# A nanobody against a bacterial peptidase A2 domain

This site asks a binder to cover exposed hydrocarbon while satisfying the polar groups around it. On the target, a peptidase A2 domain-containing protein from the Terrabacteria group, a largely nonpolar helix lies beside a strand that mixes aliphatic side chains with amide, acid and backbone groups. Burying the nonpolar surface is generally favorable, but polar groups that lose their water need new hydrogen-bond partners.

Target sequence: MPRLPLTLILGDQSVEVIGLLDTGAAVSVLPYPVGLALGAVWEEQTKVVPLVGSLGQFEARALVVLASHPQITPNEAVRLVFAWTQLETAPIIFGQMNFFLEFDVCFYRSQSMFDVRLKDGG

Starting nanobody (VHH): EVQLVESGGGLVQAGGSLGLSCSASGLTLSSYDTGWYRQAPGKQREFVARITKDGRTSYADTVKGRFTISRDNAKNTVYLQMNSLKPEDTAVYYCSSFNIDNEFYWGQGTLVTVSS

Backbone model:
Amino acid sequence: MPRLPLTLILGDQSVEVIGLLDTGAAVSVLPYPVGLALGAVWEEQTKVVPLVGSLGQFEARALVVLASHPQITPNEAVRLVFAWTQLETAPIIFGQMNFFLEFDVCFYRSQSMFDVRLKDGG
Amino acid sequence: EVQLVESGGGLVQAGGSLGLSCSASGLTLSSYDTGWYRQAPGKQREFVARITKDGRTSYADTVKGRFTISRDNAKNTVYLQMNSLKPEDTAVYYCSSFNIDNEFYWGQGTLVTVSS
């Protein structure tokens, strides 16, 4: 499974994470402790995001953060929306809403490689 | 096995001070971001302070200027010095360590009660 490091930023806090690039995931997922480390306050997030499968057993709320990468976003941070789940062991997933809306990804399966580029603002 | 053990909690009068310690075994804290979080009755856990593996510190707005996080690498221990305590600071305080590989570890917590 391809993995991508990103710096996530919320207010004065930043956290380096590695997430799974998952084209089959409808939403991006952020585990509970990572949102806490970013300084997010659970009670301040009001939009519930339903998740499916084993993740659906835990409440998740929408959390907007900035994301940066020195090669992919050298000039600006990009807004990403995560389903911030109360599951502490959840994987970090970059999914269709909204990672793949903001970035183009090419997978080179025979070489076990991938490229990520910021989409043009469109 | 990784263990984080908090100590130093207790009952303190408003305006007082208290120091918390978080001792780690099974991991080297200088390779992790380590922080303090707290959970008041009826609320969810919230961020208090963090020290990165590189030594940079950050604080929740509600504690800036009153709390100080520090790390002693030789003792593999992170500290939270809490000054000018308020009844609103009453909570169970948790130590947590995190690395880029999404490994999160929590201590069992230590209770701090601030009375008026």

All structures and binding outcomes described here were computed rather than measured. Residues are numbered sequentially along each chain, not by an antibody convention.

In the starting model, the binder's CDR3 laid F98, I100, N102 and F104 across the target's strand (V15 to I18), helix (P33, V34) and nearby I92. CDR2 made polar contacts with target Q13, S14 and E16. The framework took part too, with binder Y37, F47 and W106 covering the stretch from target L36 to G39.

## The CDR2 edge and the CDR3 patch

Step 1, Y59H, left computed binding essentially unchanged. Binder Y59, in CDR2, only grazed target Q13, and histidine did the same. With so little contact, the exchange of one polar ring for another apparently mattered little, and the starting design was retained.

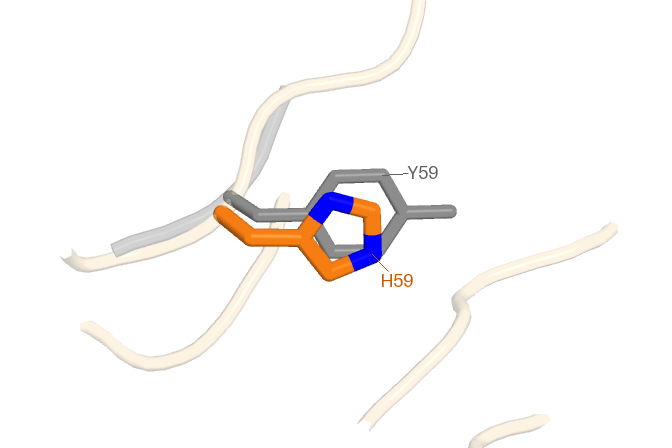
Close-up of Y59H, with the old side chain gray and the new one orange; target residues, blue in these close-ups, are too distant to be drawn here. Here and below, any dashes link polar atoms that lie close in one sampled model; the description keeps to bonds found in a majority of the models.

In step 2, F104M ranked below the starting design. The ring of binder F104, in CDR3, had rested on P33 and V34 of the target helix, whereas the methionine variant could not be placed reliably on the target. A flexible thioether may be a poor substitute for a flat, rigid surface against proline. F104 stayed.

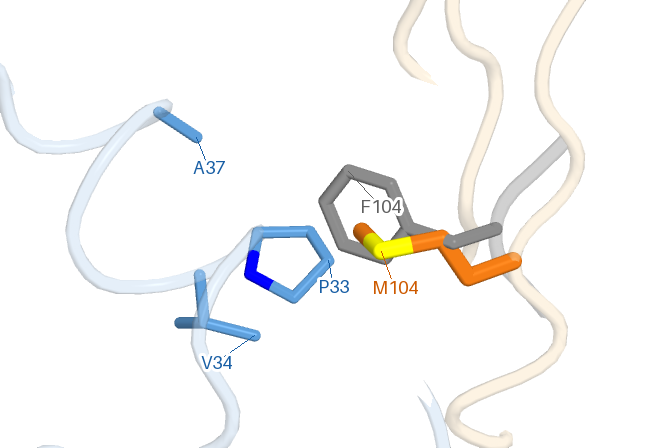
F104M with target P33, V34 and A37.

Step 3 combined S58V/N102L and was predicted to destabilize the complex. Binder S58 had hydrogen-bonded to target Q13, while binder N102 had bonded to the backbone of target I18 and leaned against I92. The variant's pose was uncertain, but neither new side chain can form a hydrogen bond, which may explain the loss. The cost could not be assigned to either mutation, and both were dropped.

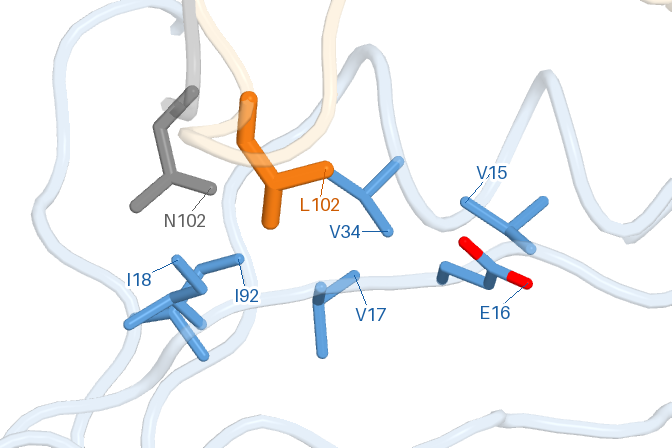
N102L, with the variant laid onto the earlier design's pose, among target V15, E16, V17, I18, V34 and I92.

With Y59F in step 4, computed binding went up. Where binder Y59 had scarcely reached target Q13, F59 made a backbone hydrogen bond to it. Phenylalanine has no polar side-chain group, so removing the hydroxyl probably acted indirectly, perhaps by letting this part of CDR2 settle differently. The Y59F variant became the best design so far.

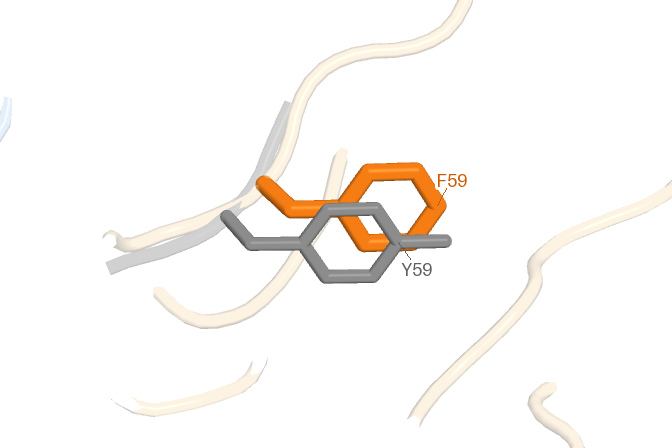
Y59F, with no target residue near enough to be drawn.

## CDR3 over the target helix

Step 5, F104Y, scored far below the best design so far. Binder F104 had covered target P33 and V34, and no dependable pose emerged with tyrosine. The only chemical difference was a hydroxyl at the ring tip, which may have been pushed into a nonpolar spot without room or a partner. The mutation was discarded.

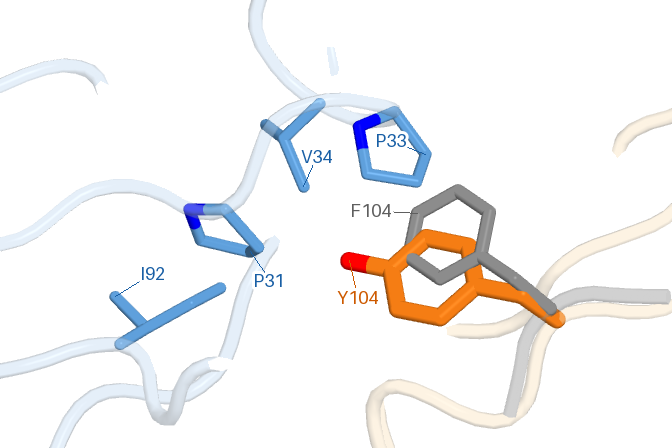
F104Y beside target P31, P33, V34 and I92.

In step 6, F98H/F104W was predicted to stabilize the complex greatly. Binder W104 kept the contacts with target P33 and V34 and extended to A37. Binder F98 had been lying against target V15 and A37, whereas H98 only brushed V15, so coverage of A37 effectively passed from position 98 to 104. Elsewhere, binder R45 came to rest on target L36 as binder W106 left it, and the hydrogen bonds from binder R50 and N102 to the backbones of target S14 and I18 disappeared.

The broad indole plausibly suited the helix, whose small nonpolar side chains leave room for a large ring, but this step alone could not separate the two mutations. Both were carried forward with Y59F.

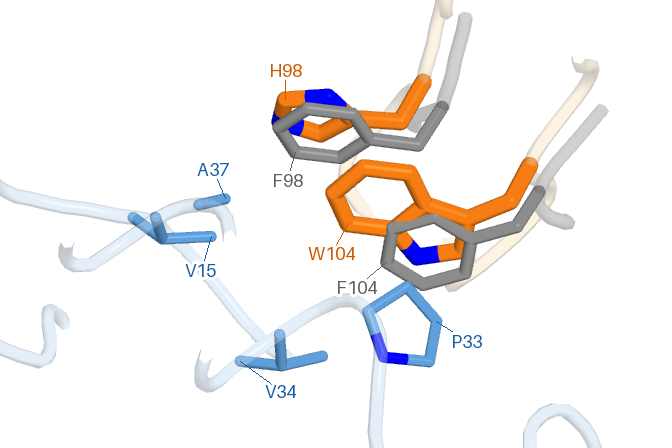
F98H/F104W with target V15, P33, V34 and A37.

H98L, in step 7, sent computed binding sharply down. Leucine, like histidine, made only marginal contact with target V15. Binder N102 even regained its bond to the backbone of target I18, and binder W106 picked up target P33, so the contacts did not explain the loss. H98 was kept.

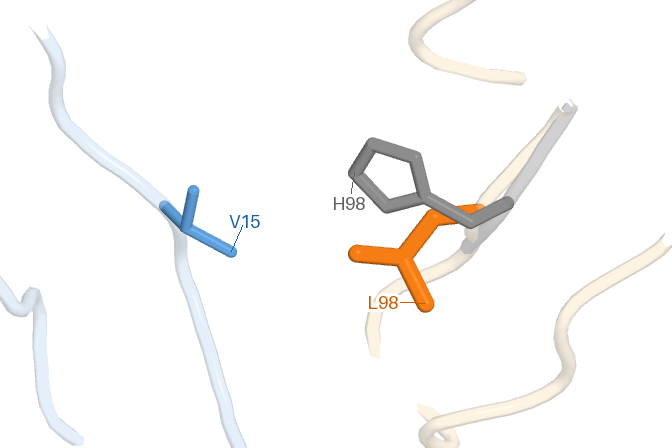
H98L next to target V15.

## CDR2 and CDR3 between strand and helix

Step 8, R50L/N102H, ranked far lower than the best design so far. In that design, binder R50 in CDR2 hydrogen-bonded to both target Q13 and the backbone of A37, linking strand and helix, while binder N102 sat against target I92. The double mutant had no trustworthy pose. Leucine could not have supplied the arginine's bonds, but either mutation might have caused the drop, and neither was kept.

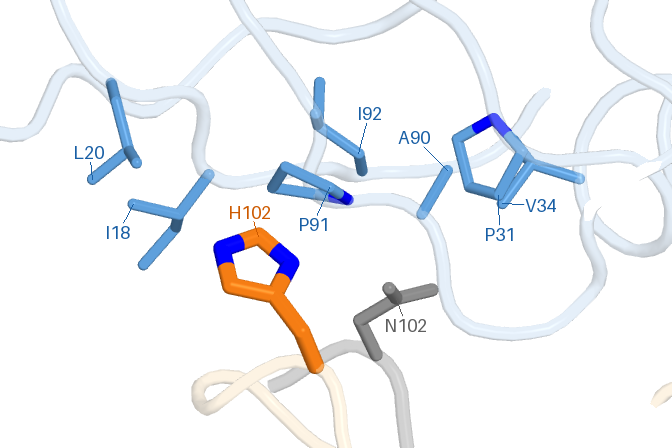
N102H among target I18, L20, P31, V34, A90, P91 and I92.

Step 9 made R50L alone, and it too ranked far worse. Again the model could not settle on a placement. Replacing binder R50 was therefore enough for a large loss, probably because an aliphatic side chain offers nothing to the amide of target Q13 or the backbone of A37. Arginine remained.

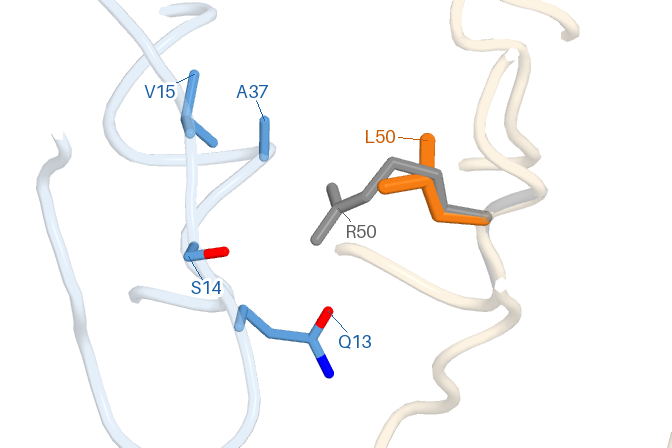
R50L, overlaid on the earlier design's pose, with target Q13, S14, V15 and A37.

In step 10, I100Y scored below the best design so far. Binder I100 had lain along target E16, V17 and I18, and tyrosine kept the outer residues but lost V17. A hydrogen bond gained between binder R50 and the backbone of target S14 did not make up the difference. The compact, branched isoleucine seemed to follow the strand better than a long ring, and it was retained.

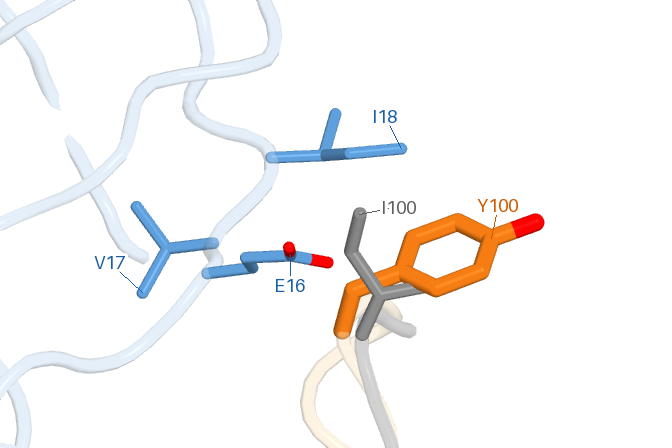
I100Y along target E16, V17 and I18.

The reversion W104F in step 11 was predicted to destabilize the complex severely. Phenylalanine still touched target P33 and V34 but fell short of A37, and binder F59 lost its backbone bond to target Q13. Earlier contacts returned: binder R50 and N102 bonded to the backbones of target S14 and I18, and binder W106 met target L36.

Because H98 was still present, this variant showed that the gain in step 6 depended on tryptophan, possibly through its reach to A37. The restored contacts evidently did not compensate, and W104 stayed.

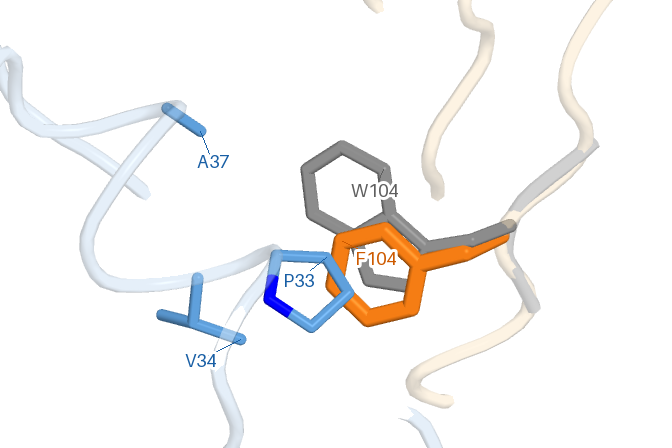
W104F over target P33, V34 and A37.

## CDR2 around target Q13

Computed binding fell steeply with R50S/D101Q in step 12. Binder D101 had only skimmed target R3 and I18, whereas binder R50 had bonded to target Q13 and A37. No reliable pose was obtained for the variant. Serine is probably too short to span those partners, although an effect of removing the charge at 101 could not be excluded. Both mutations were set aside.

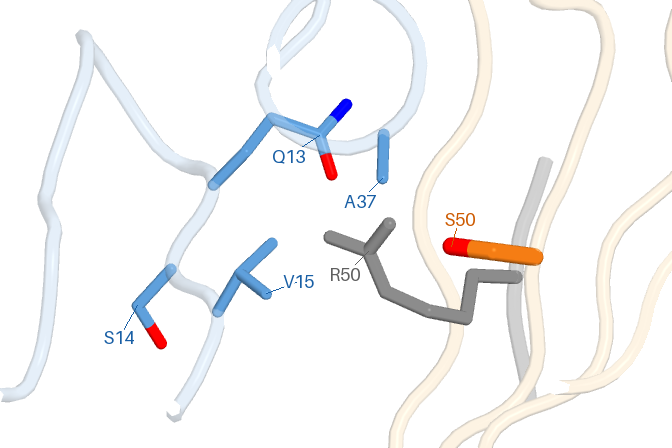
R50S with target Q13, S14, V15 and A37.

Step 13, R50W, ranked far below the best design so far and was not kept. The arginine's bonds to target Q13 and A37 gave way to an ill-defined binding mode. Tryptophan is large and has a hydrogen-bond donor, so the result suggested that bulk and a donor fixed in a rigid ring could not replace a guanidinium on a flexible chain.

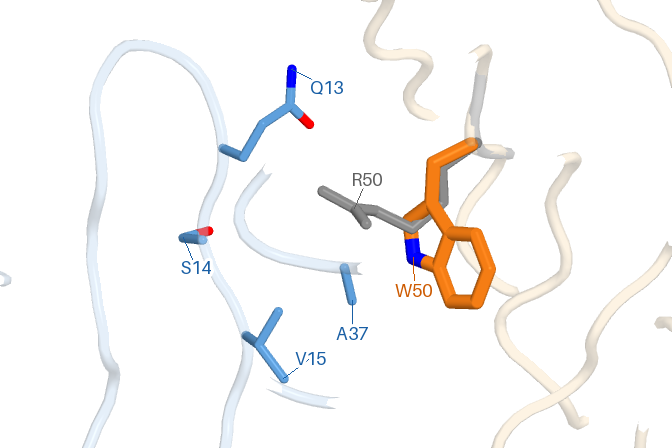
R50W, superposed on the earlier design's pose, with target Q13, S14, V15 and A37.

In step 14, R50N also scored far lower, and its position on the target was unresolved. Asparagine can donate hydrogen bonds, but it is neutral and much shorter than arginine. Taken together, the substitutions at binder position 50 suggested that linking target Q13 to A37 needed reach and several donors, perhaps with the positive charge as well. R50 was retained.

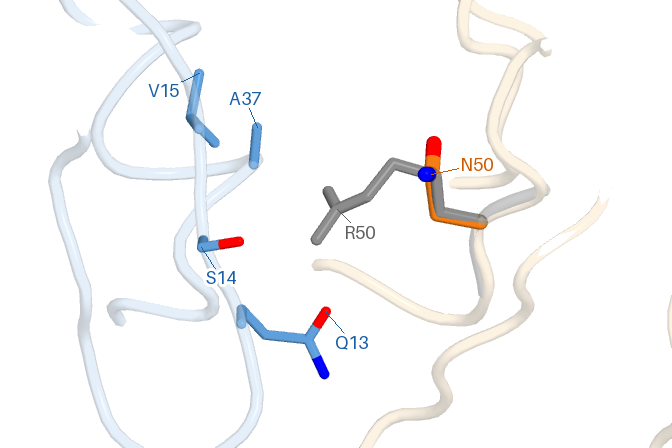
R50N, placed on the earlier design's pose, with target Q13, S14, V15 and A37.

S58T, in step 15, ranked higher than the best design so far. Binder S58 and T58 both hydrogen-bonded to target Q13, so that contact alone did not explain the gain. Threonine keeps the hydroxyl and adds a methyl branch, which may hold it in a useful orientation. Valine, similar in shape but without the hydroxyl, had been part of the lower-ranking pair in step 3. S58T was carried forward.

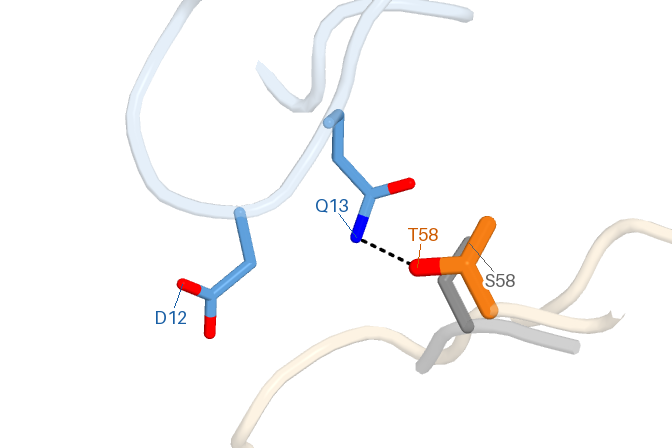
S58T beside target D12 and Q13.

## The CDR3 tip near target I18 and I92

Step 16 made N102H alone, and computed binding went down by a large margin. In the best design so far, binder N102 now hydrogen-bonded to the backbone of target A90 as well as touching I92. Histidine preserved the I92 contact but lost the bond, suggesting that the bulkier ring could not put a polar atom where the small amide had. N102 stayed.

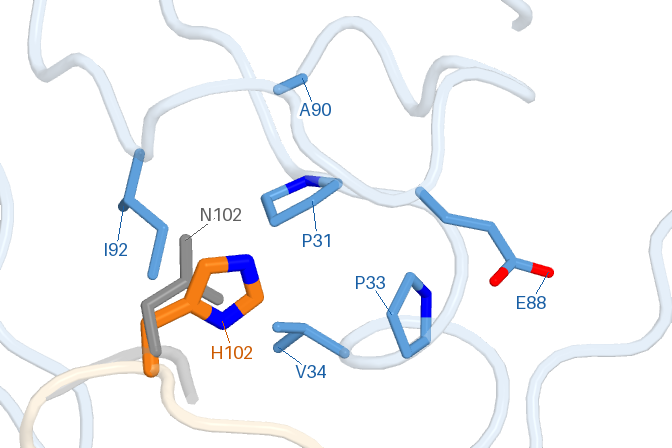
N102H with target P31, P33, V34, E88, A90 and I92.

In step 17, I100W/N102Y ranked worse. Binder W100 touched only target I18, giving up E16 and V17. Binder Y102 exchanged target A90 and I92 for packing against P31 and V34 and a hydrogen bond to the backbone of E88, while binder W106 gained target P33 and L36. These new contacts apparently did not repay those surrendered, though the effects of the two mutations could not be separated. Neither was adopted.

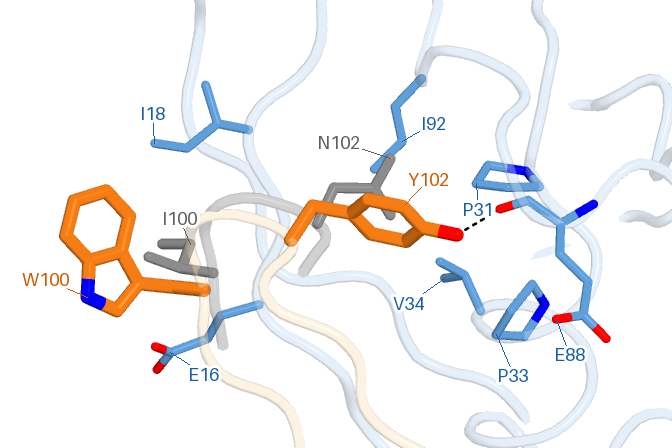
I100W/N102Y with target E16, I18, P31, P33, V34, E88 and I92.

## The whole interface

The best design overall came from step 15 and carried S58T/Y59F/F98H/F104W. It ranked far above the starting design, and its interface was predicted with confidence.

Final sequence: EVQLVESGGGLVQAGGSLGLSCSASGLTLSSYDTGWYRQAPGKQREFVARITKDGRTTFADTVKGRFTISRDNAKNTVYLQMNSLKPEDTAVYYCSSHNIDNEWYWGQGTLVTVSS

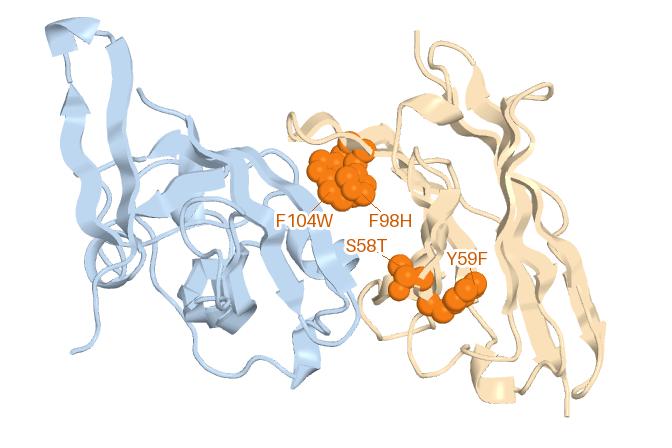
The final complex, with the target pale blue, the binder pale orange and the side chains changed by S58T/Y59F/F98H/F104W as orange spheres.

On the target helix, the predictions favored a broad aromatic side chain at binder position 104, with tryptophan covering P33, V34 and A37. Phenylalanine ranked far lower, and methionine and tyrosine had each scored below phenylalanine in earlier designs. Alongside W104, histidine at 98 was strongly preferred to leucine, for reasons the contacts did not reveal.

Around target Q13, they favored hydrogen bonding: arginine at binder 50 reaching across to the backbone of target A37, threonine at 58, and phenylalanine at 59 with its backbone bond. Every variant lacking R50 ranked far worse. At the CDR3 tip they favored modest size, with isoleucine at 100 along target E16 to I18 and asparagine at 102 against target A90 and I92.

The framework completed the modelled interface, although none of these positions was varied. Binder Y37, R45 and F47 covered the target around L36, A37 and G39, binder Q44 engaged target Y32, W42 and E43, and binder K64 formed a salt bridge with target D12, which also lay near the like charge of binder D61.

For this target, the predictions therefore favored keeping the large ring over the helix and well-placed polar groups beside it, while avoiding replacement of R50, a smaller side chain at 104, leucine at 98, and aromatic rings at 100 or 102.